User: The target is a putative Se/S carrier protein-like domain-containing protein from Clostridia: MKENKTFLATFLSVSHAVKFEKVLKQAGYYTYSIPVPREISSSCGIAVRFTGESTDFIEGFVKTHKLQMDRLYEVKENEDTGKKSYMLISDKP
The starting binder is a nanobody, numbered sequentially along its chain: QVKLQQSGGGLVQPGGSLRLSCAASESFSGYQAMGWYRQAPGNQRELVATILSDGSAVYADSVKGRFTISRDNAKNTVYLQMNNLEPGDTAVYYCNLRVLRSSGYTENYWGQGTQVTVSS

Folding the sequences together gives this model.
Amino acid sequence: MKENKTFLATFLSVSHAVKFEKVLKQAGYYTYSIPVPREISSSCGIAVRFTGESTDFIEGFVKTHKLQMDRLYEVKENEDTGKKSYMLISDKP
Amino acid sequence: QVKLQQSGGGLVQPGGSLRLSCAASESFSGYQAMGWYRQAPGNQRELVATILSDGSAVYADSVKGRFTISRDNAKNTVYLQMNNLEPGDTAVYYCNLRVLRSSGYTENYWGQGTQVTVSS
């Protein structure tokens, strides 16, 4: 059974974002870069959106692969309206 | 559905070695990662070692230098050689396969688990 959630990571620099996206793609995550949503303040204008398992799994993956990110959000979509919201999961994990 | 068949494990004294293997029932092209996680009683499951799509290996700091992961692509099988085992390595070890499908979804498959016990 698939257990997929949508996450958004923000970064202090473009180089951190590029590495994060590359490693997640190589690990089999559906991953791509987007402009940081207007609801979110970030030092870098690029965010990485990806689908993955649970929050704990993603944080463990980031630690083990020594990836750097500024903040991690879970993306929630209201099924009735289609509006997206961003729930902060972790600050500088 | 993909099946993961694990083998290996068991009881060993500190300083000993074990080899785990995990065979996937299918082969995949594209992005995938295959490796091991472990879970000790009362703890969350943690990544031990994984081989990424580009063939590079990544290890948890606690096992680096002692464990080696390898892959036989012809058999869709990964191996974990565990050397210089310590009591802290005692856990159930789960094989994991993560596959990015052409539909744009990541799928996770888990093996049945195998007990590794390191005790004097």
Where is the site?

Expert: It spans the target's helical residues around Gln26 and Phe57 to His65, the Gly28 to Tyr30 loop, strand residue Thr51, nearby Glu53 and the N-terminus. All structures and binding outcomes here are computed, not measured.

User: The first design makes Leu100→Thr in the binder's CDR3. The start has no reliable pose, so Leu100 has no assignable contacts. Is the predicted effect on affinity enhancing, neutral or detrimental?

Expert: Strongly enhancing, and this becomes the running best. Thr100 hydrogen-bonds to the backbone of target Gly28 and Tyr29 and rests against Tyr30. A small hydroxyl-bearing side chain probably suits this loop's exposed backbone.

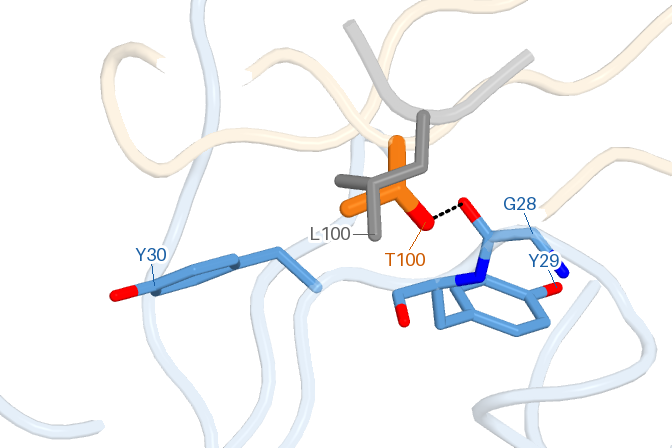
Leu100→Thr beside target Gly28, Tyr29 and Tyr30, with old side chains gray, new ones orange and target residues blue. In every panel, a dashed line is a polar contact in that particular model; some don't hold up in repeat predictions, and the text doesn't count them.

User: Next come Leu52→Ile and Ser53→Leu in CDR2, with Thr100→Leu. Leu52 lies against target Gln26 and Ala27, Ser53 bonds to Gln26's backbone, and Thr100 holds the loop. Is predicted association disrupted?

Expert: Yes, severely, and no reliable pose remains. Losing two hydroxyls may matter, but the three mutations cannot be separated.

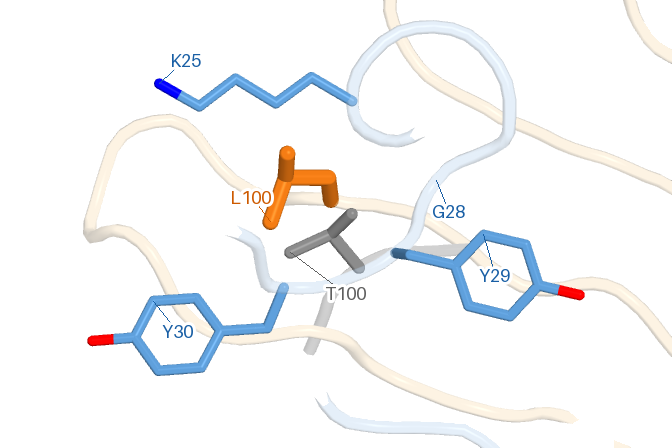
Thr100→Leu near target Lys25, Gly28, Tyr29 and Tyr30.

User: CDR3's Gly104 only grazes target Tyr30 and Thr51. Does Gly104→Pro send predicted binding up, down or flat?

Expert: Down. Pro104 packs against Tyr30, and Thr100 gains a bond to Tyr30's backbone but loses its backbone pairing with Gly28. Binder Asp61 also loses its salt bridge to target Lys66. Proline's rigidity may shift the fit.

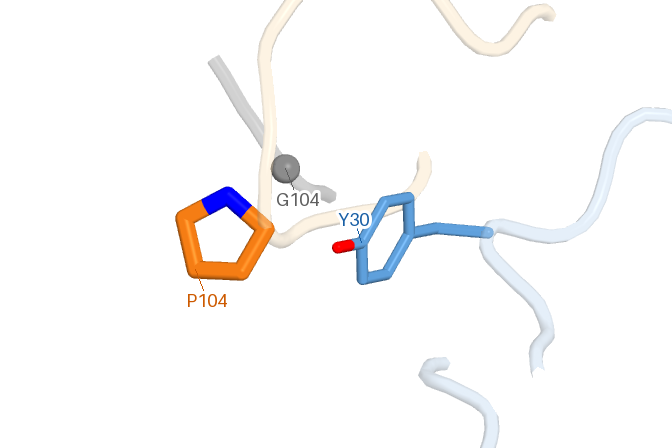
Gly104→Pro beside target Tyr30.

User: CDR2's Val58 touches target Thr64 and His65. Is complex formation predicted to be favoured or disfavoured by Val58→Tyr?

Expert: Favoured, so Tyr58 joins the running best. It packs against His65, and binder Thr50 now touches and hydrogen-bonds to that histidine. The broad ring plausibly helps seat it.

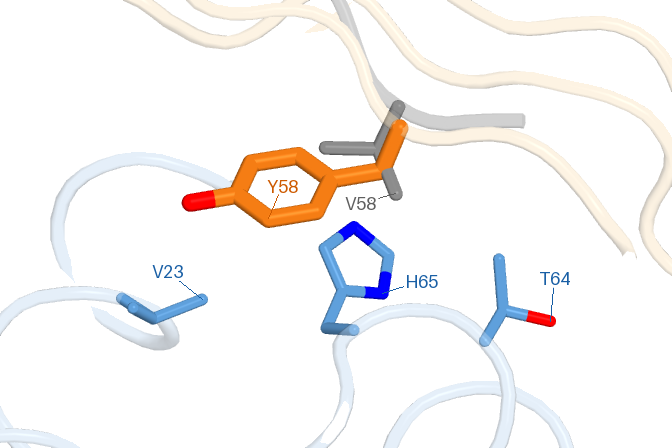
Val58→Tyr near target Val23, Thr64 and His65.

User: Tyr58→Arg replaces that ring against target His65. True or false: it is predicted to outperform the running best.

Expert: False, it falls far short. Arg58 still reaches His65, but binder Thr50 loses it, and binder Leu47 leaves target Phe61. A flexible, charged chain seems a poor substitute for the ring.

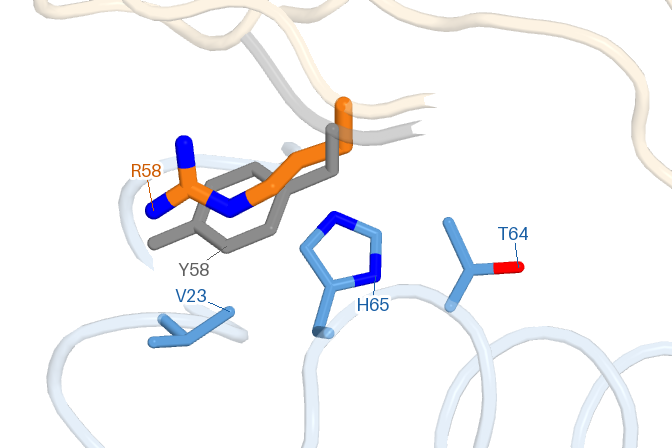
Tyr58→Arg near target Val23, Thr64 and His65.

User: How would you classify the predicted effect of Thr100→Leu alone, replacing the residue bonded to target Gly28 and Tyr29?

Expert: Strongly detrimental. Leu100 lies along the loop without hydrogen bonds, and binder Arg98 loses its bond to target Ala27. Greasy contact apparently cannot replace polar pairing here.

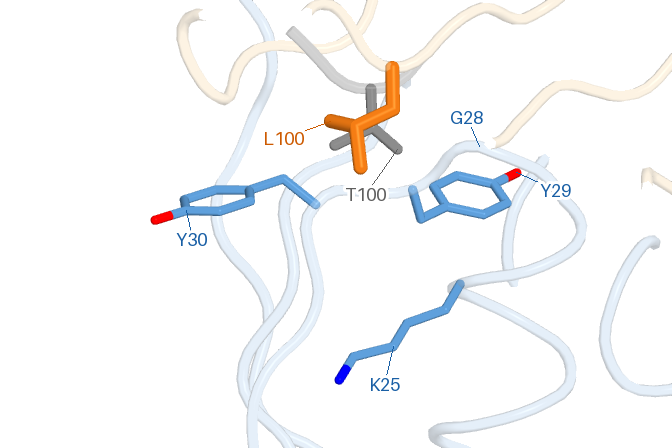
Thr100→Leu beside target Lys25, Gly28, Tyr29 and Tyr30.

User: CDR3's Arg98 bonds to target Tyr29 and Ala27's backbone, packs against Gly28 and Tyr29, and forms a salt bridge with Glu53. Does Arg98→Ala disrupt predicted association?

Expert: Yes, severely, leaving no dependable pose. Alanine presumably lacks the reach and charge to link those partners.

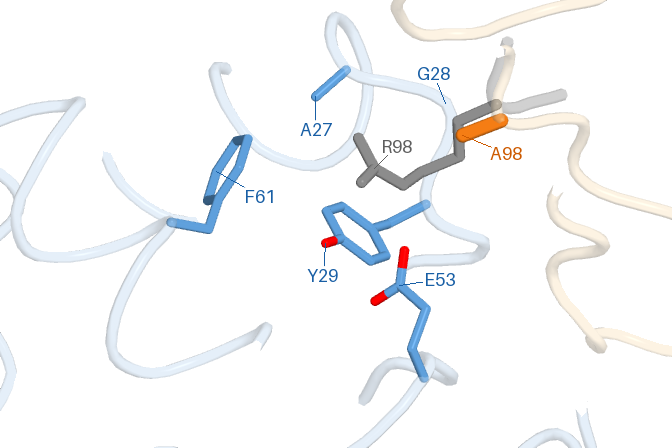
Arg98→Ala overlaid on the earlier pose, near target Ala27, Tyr29 and Glu53.

User: Now Tyr31→Asn in CDR1, Ser53→Tyr and Tyr58→Phe. Tyr31 covers target Lys25 and Gln26, Ser53 bonds to Gln26, and Tyr58 meets His65. Is predicted binding up, down or flat?

Expert: Far down. Asn31 touches only Lys25, Tyr53 keeps just the backbone-to-backbone bond with Gln26, and Phe58 still meets His65. A looser hold on Gln26 may contribute, though no mutation is isolated.

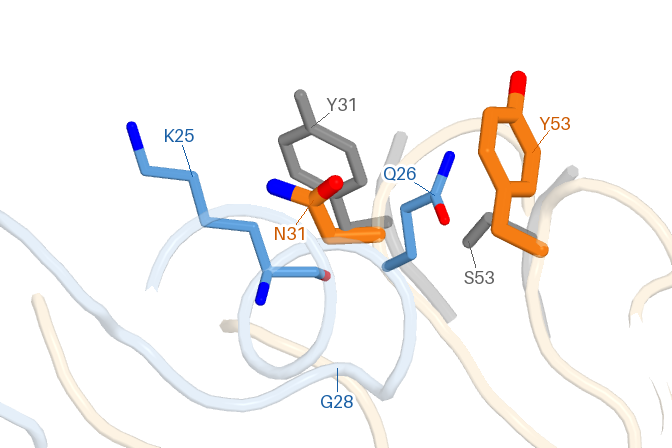
Tyr31→Asn and Ser53→Tyr near target Lys25, Gln26 and Gly28.

User: CDR3's Thr106 hydrogen-bonds with target Asn4, Tyr30 and Thr51 and touches Tyr29. Does the prediction favour or disfavour the complex with Thr106→Asn?

Expert: It strongly disfavours it. Asn106 touches Tyr30 and Thr51 without those bonds, and the pose shifts, taking binder Tyr31 off target Lys25 and Gln26. Threonine's particular geometry probably matters beyond its polarity.

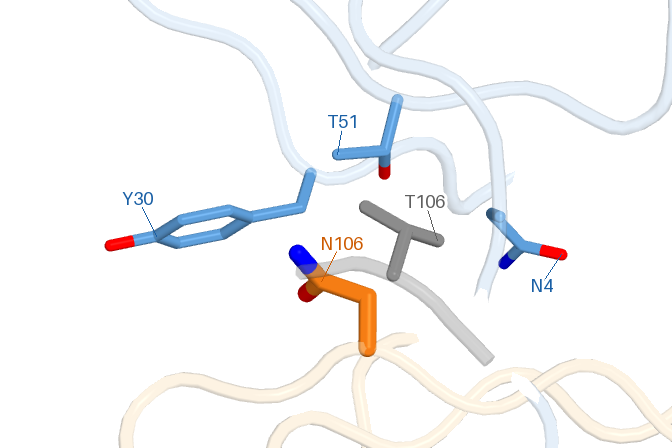
Thr106→Asn near target Asn4, Tyr30 and Thr51, with the old binder overlaid on the new pose.

User: Arg98→Gly, Gly104→Asp and Glu107→Asp come together. Arg98 bridges to target Glu53, Gly104 grazes Tyr30, and Glu107 touches Met1. True or false: this is expected to beat the running best.

Expert: False, it does far worse, with no reliable pose. Given the alanine result, losing Arg98 could suffice to explain it.

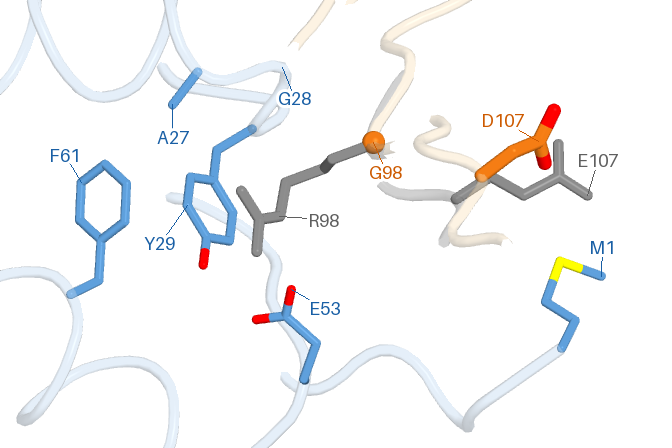
Arg98→Gly and Glu107→Asp overlaid on the earlier pose, near target Met1, Tyr29 and Glu53.

User: CDR3's Asn108 touches and hydrogen-bonds to target Glu53. Is Asn108→Arg predicted to be enhancing, neutral or detrimental?

Expert: Strongly detrimental, and the pose becomes uncertain. Although its charge complements Glu53, a second arginine may be too bulky where binder Arg98 already binds.

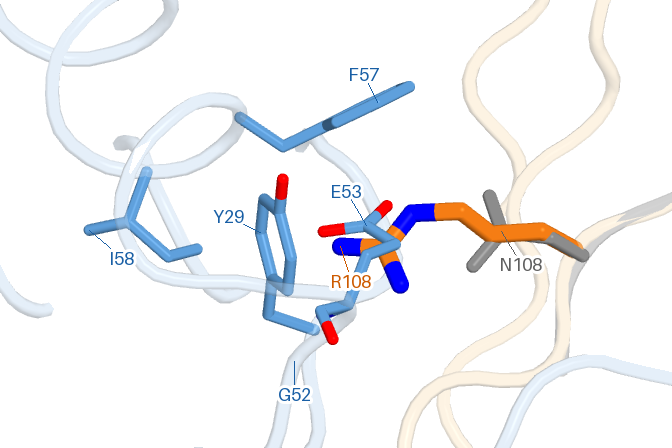
Asn108→Arg overlaid on the earlier pose, near target Tyr29, Glu53 and Phe57.

User: Arg98→Asn puts an amide where arginine links target Ala27, Tyr29 and Glu53. Is predicted association disrupted?

Expert: Yes, badly, with no settled pose. Asparagine can hydrogen-bond, but is probably too short and cannot form the salt bridge.

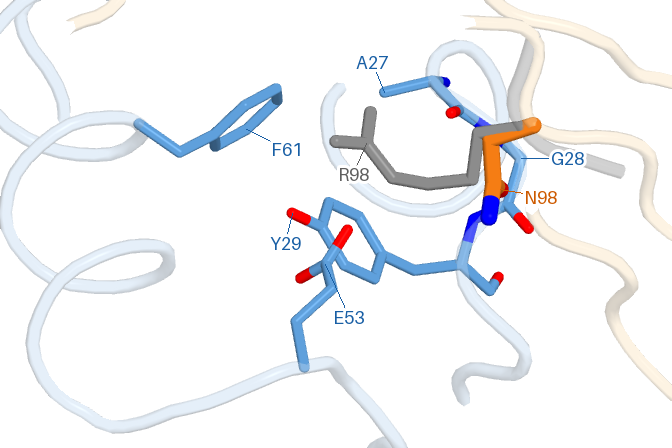
Arg98→Asn overlaid on the earlier pose, near target Ala27, Tyr29 and Glu53.

User: Consider Tyr31→Ile, Ser53→Asn and Tyr58→Trp, whose old residues contact target Lys25, Gln26 and His65. Does predicted binding go up, down or stay flat?

Expert: Far down. Without a trustworthy pose, contacts cannot show which mutation is responsible.

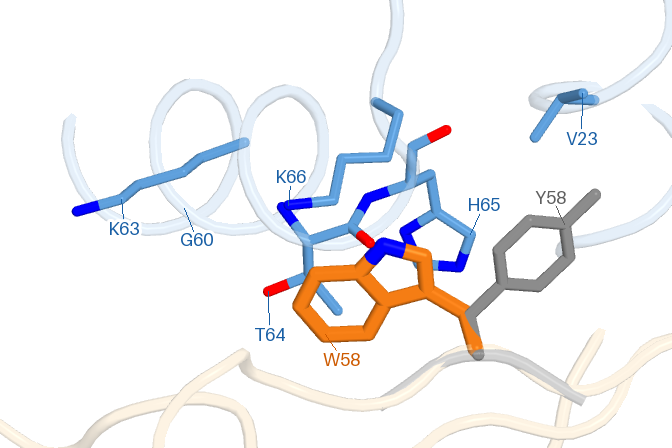
Tyr58→Trp overlaid on the earlier pose, near target Thr64, His65 and Lys66.

User: Next are Gln32→Phe in CDR1 and Ser103→Ala and Gly104→Pro in CDR3. Gln32 brushes target Gln26 and Gly28, Ser103 has no steady contact, and Gly104 grazes Tyr30. Is the predicted complex favoured or disfavoured?

Expert: Favoured, and all three enter the running best. Ala103 and Pro104 pack against Tyr30, Pro104's backbone bonds to target Thr51, and binder Thr100 adds a bond to Tyr30's backbone. Phe32 makes only glancing contact. Covering Tyr30 may help, but proline alone did worse earlier, so credit belongs to the combination in this background.

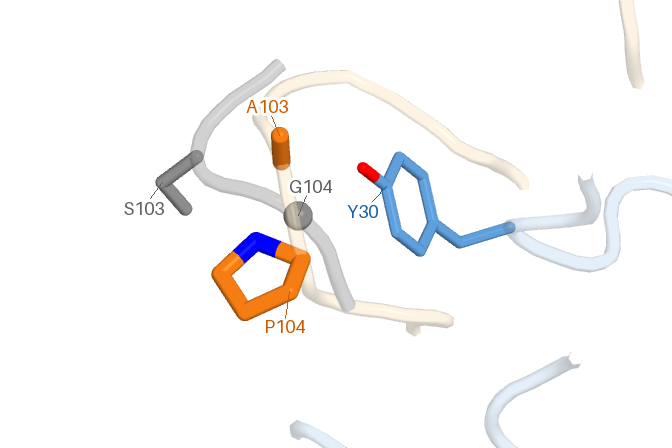
Gly104→Pro and Ser103→Ala beside target Tyr30.

User: Tyr58→Val restores the original residue where the ring meets target His65. True or false: it should outperform the running best in the prediction.

Expert: False, it underperforms by far. Val58 touches Thr64 and His65, but binder Thr50 loses His65, and binder Lys64 sits near like-charged target Lys66. This supports the idea that tyrosine organizes the patch.

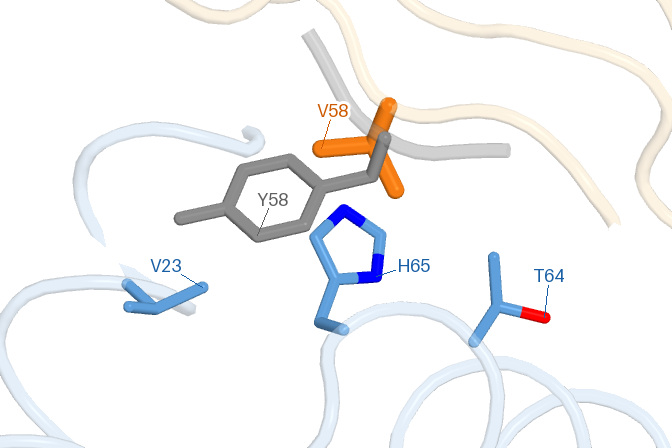
Tyr58→Val near target Val23, Thr64 and His65.

User: How would you classify the predicted effect of Arg98→Gly alone, removing the side chain that reaches target Ala27, Tyr29 and Glu53?

Expert: Strongly detrimental, with no dependable pose. As with alanine and asparagine, arginine's length and charge seem to be missed.

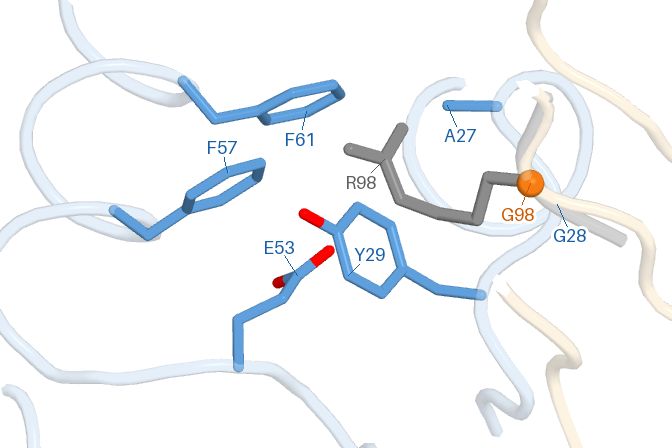
Arg98→Gly overlaid on the earlier pose, near target Ala27, Tyr29 and Glu53.

User: Take Asp54→Gly in CDR2, with Tyr105→Arg and Tyr109→Met in CDR3. Asp54 bonds to target Gln26, Tyr105 rests on Lys2, and Tyr109 brushes Met1. Is predicted association disrupted?

Expert: Yes, greatly. Gly54 and Met109 have no steady contacts, Arg105 only grazes target Asn4, and binder Ser53 loses its backbone pairing with Gln26. Both edges of the interface may loosen, though the mutations' shares are unknown.

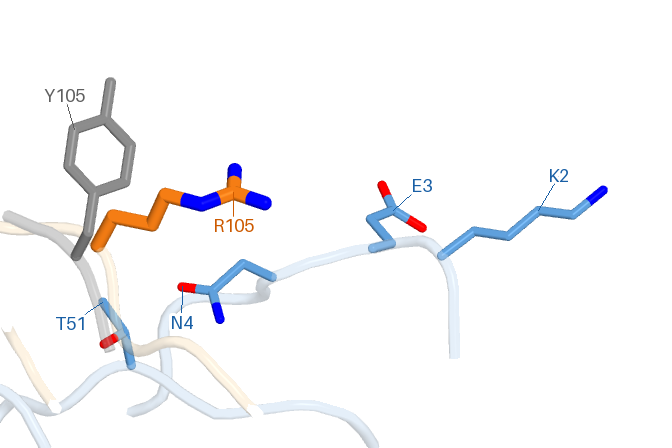
Tyr105→Arg near target Lys2, Glu3, Asn4 and Thr51.

User: What about Phe32→Met, Pro104→Asp and Tyr105→Glu? Phe32 skims target Gln26 to Gly28, Pro104 contacts Tyr30 and Thr51, and Tyr105 rests on Lys2. Is predicted binding up, down or flat?

Expert: Far down. Asp104 gains a salt bridge to target Arg49, but Met32 has no steady contact, Glu105 merely brushes Thr51, and binder Thr106 loses target Glu3. The new charge pair apparently cannot repay the lost packing and backbone bonds.

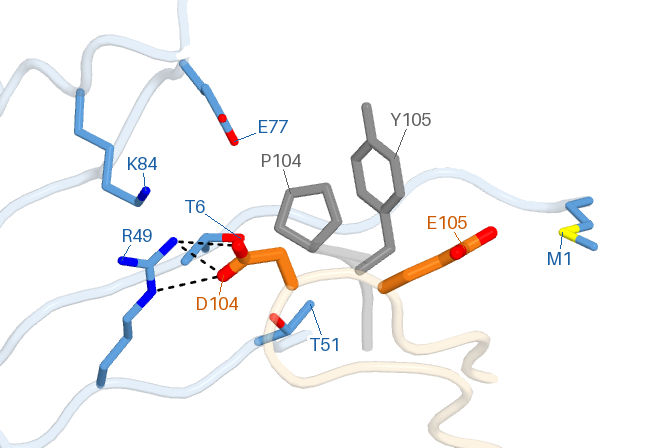
Pro104→Asp and Tyr105→Glu near target Arg49 and Thr51, with the old binder overlaid on the new pose.

User: Which design is best overall?

Expert: The one carrying Gln32→Phe, Val58→Tyr, Leu100→Thr, Ser103→Ala and Gly104→Pro. It is predicted to bind far better than the start, with a confident interface: QVKLQQSGGGLVQPGGSLRLSCAASESFSGYFAMGWYRQAPGNQRELVATILSDGSAYYADSVKGRFTISRDNAKNTVYLQMNNLEPGDTAVYYCNLRVTRSAPYTENYWGQGTQVTVSS

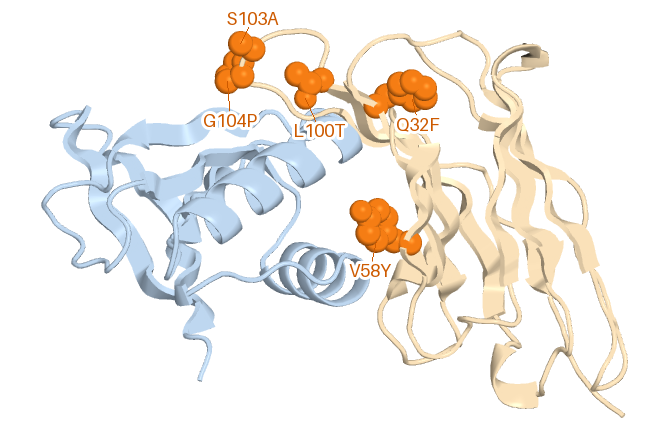
The final complex, with the target pale blue, the binder pale orange and side chains differing from the start as orange spheres.

User: What does this target want from a binder?

Expert: The predictions favour a precise polar fit along the target's Ala27 to Tyr30 stretch and around Thr51 and Glu53. On the binder, that means long, positive Arg98, small hydroxyl-bearing Thr100 and Thr106, and compact Asn108. They also favour tyrosine at binder position 58, alongside Thr50, against target His65.

With evidence only from combined mutations, they favour Ala103 and Pro104 over target Tyr30, together with Phe32, and keeping binder Tyr31, Leu52, Ser53 and Asp54 around target Gln26 and Tyr105 on target Lys2. Binder Tyr37, Trp110 and Leu47 cover target Phe57 and Phe61, but go untested.

The predictions argue against shortening Arg98, leucine at 100, asparagine at 106, valine or arginine at 58, and arginine at 108, despite the acidic target residue beside it.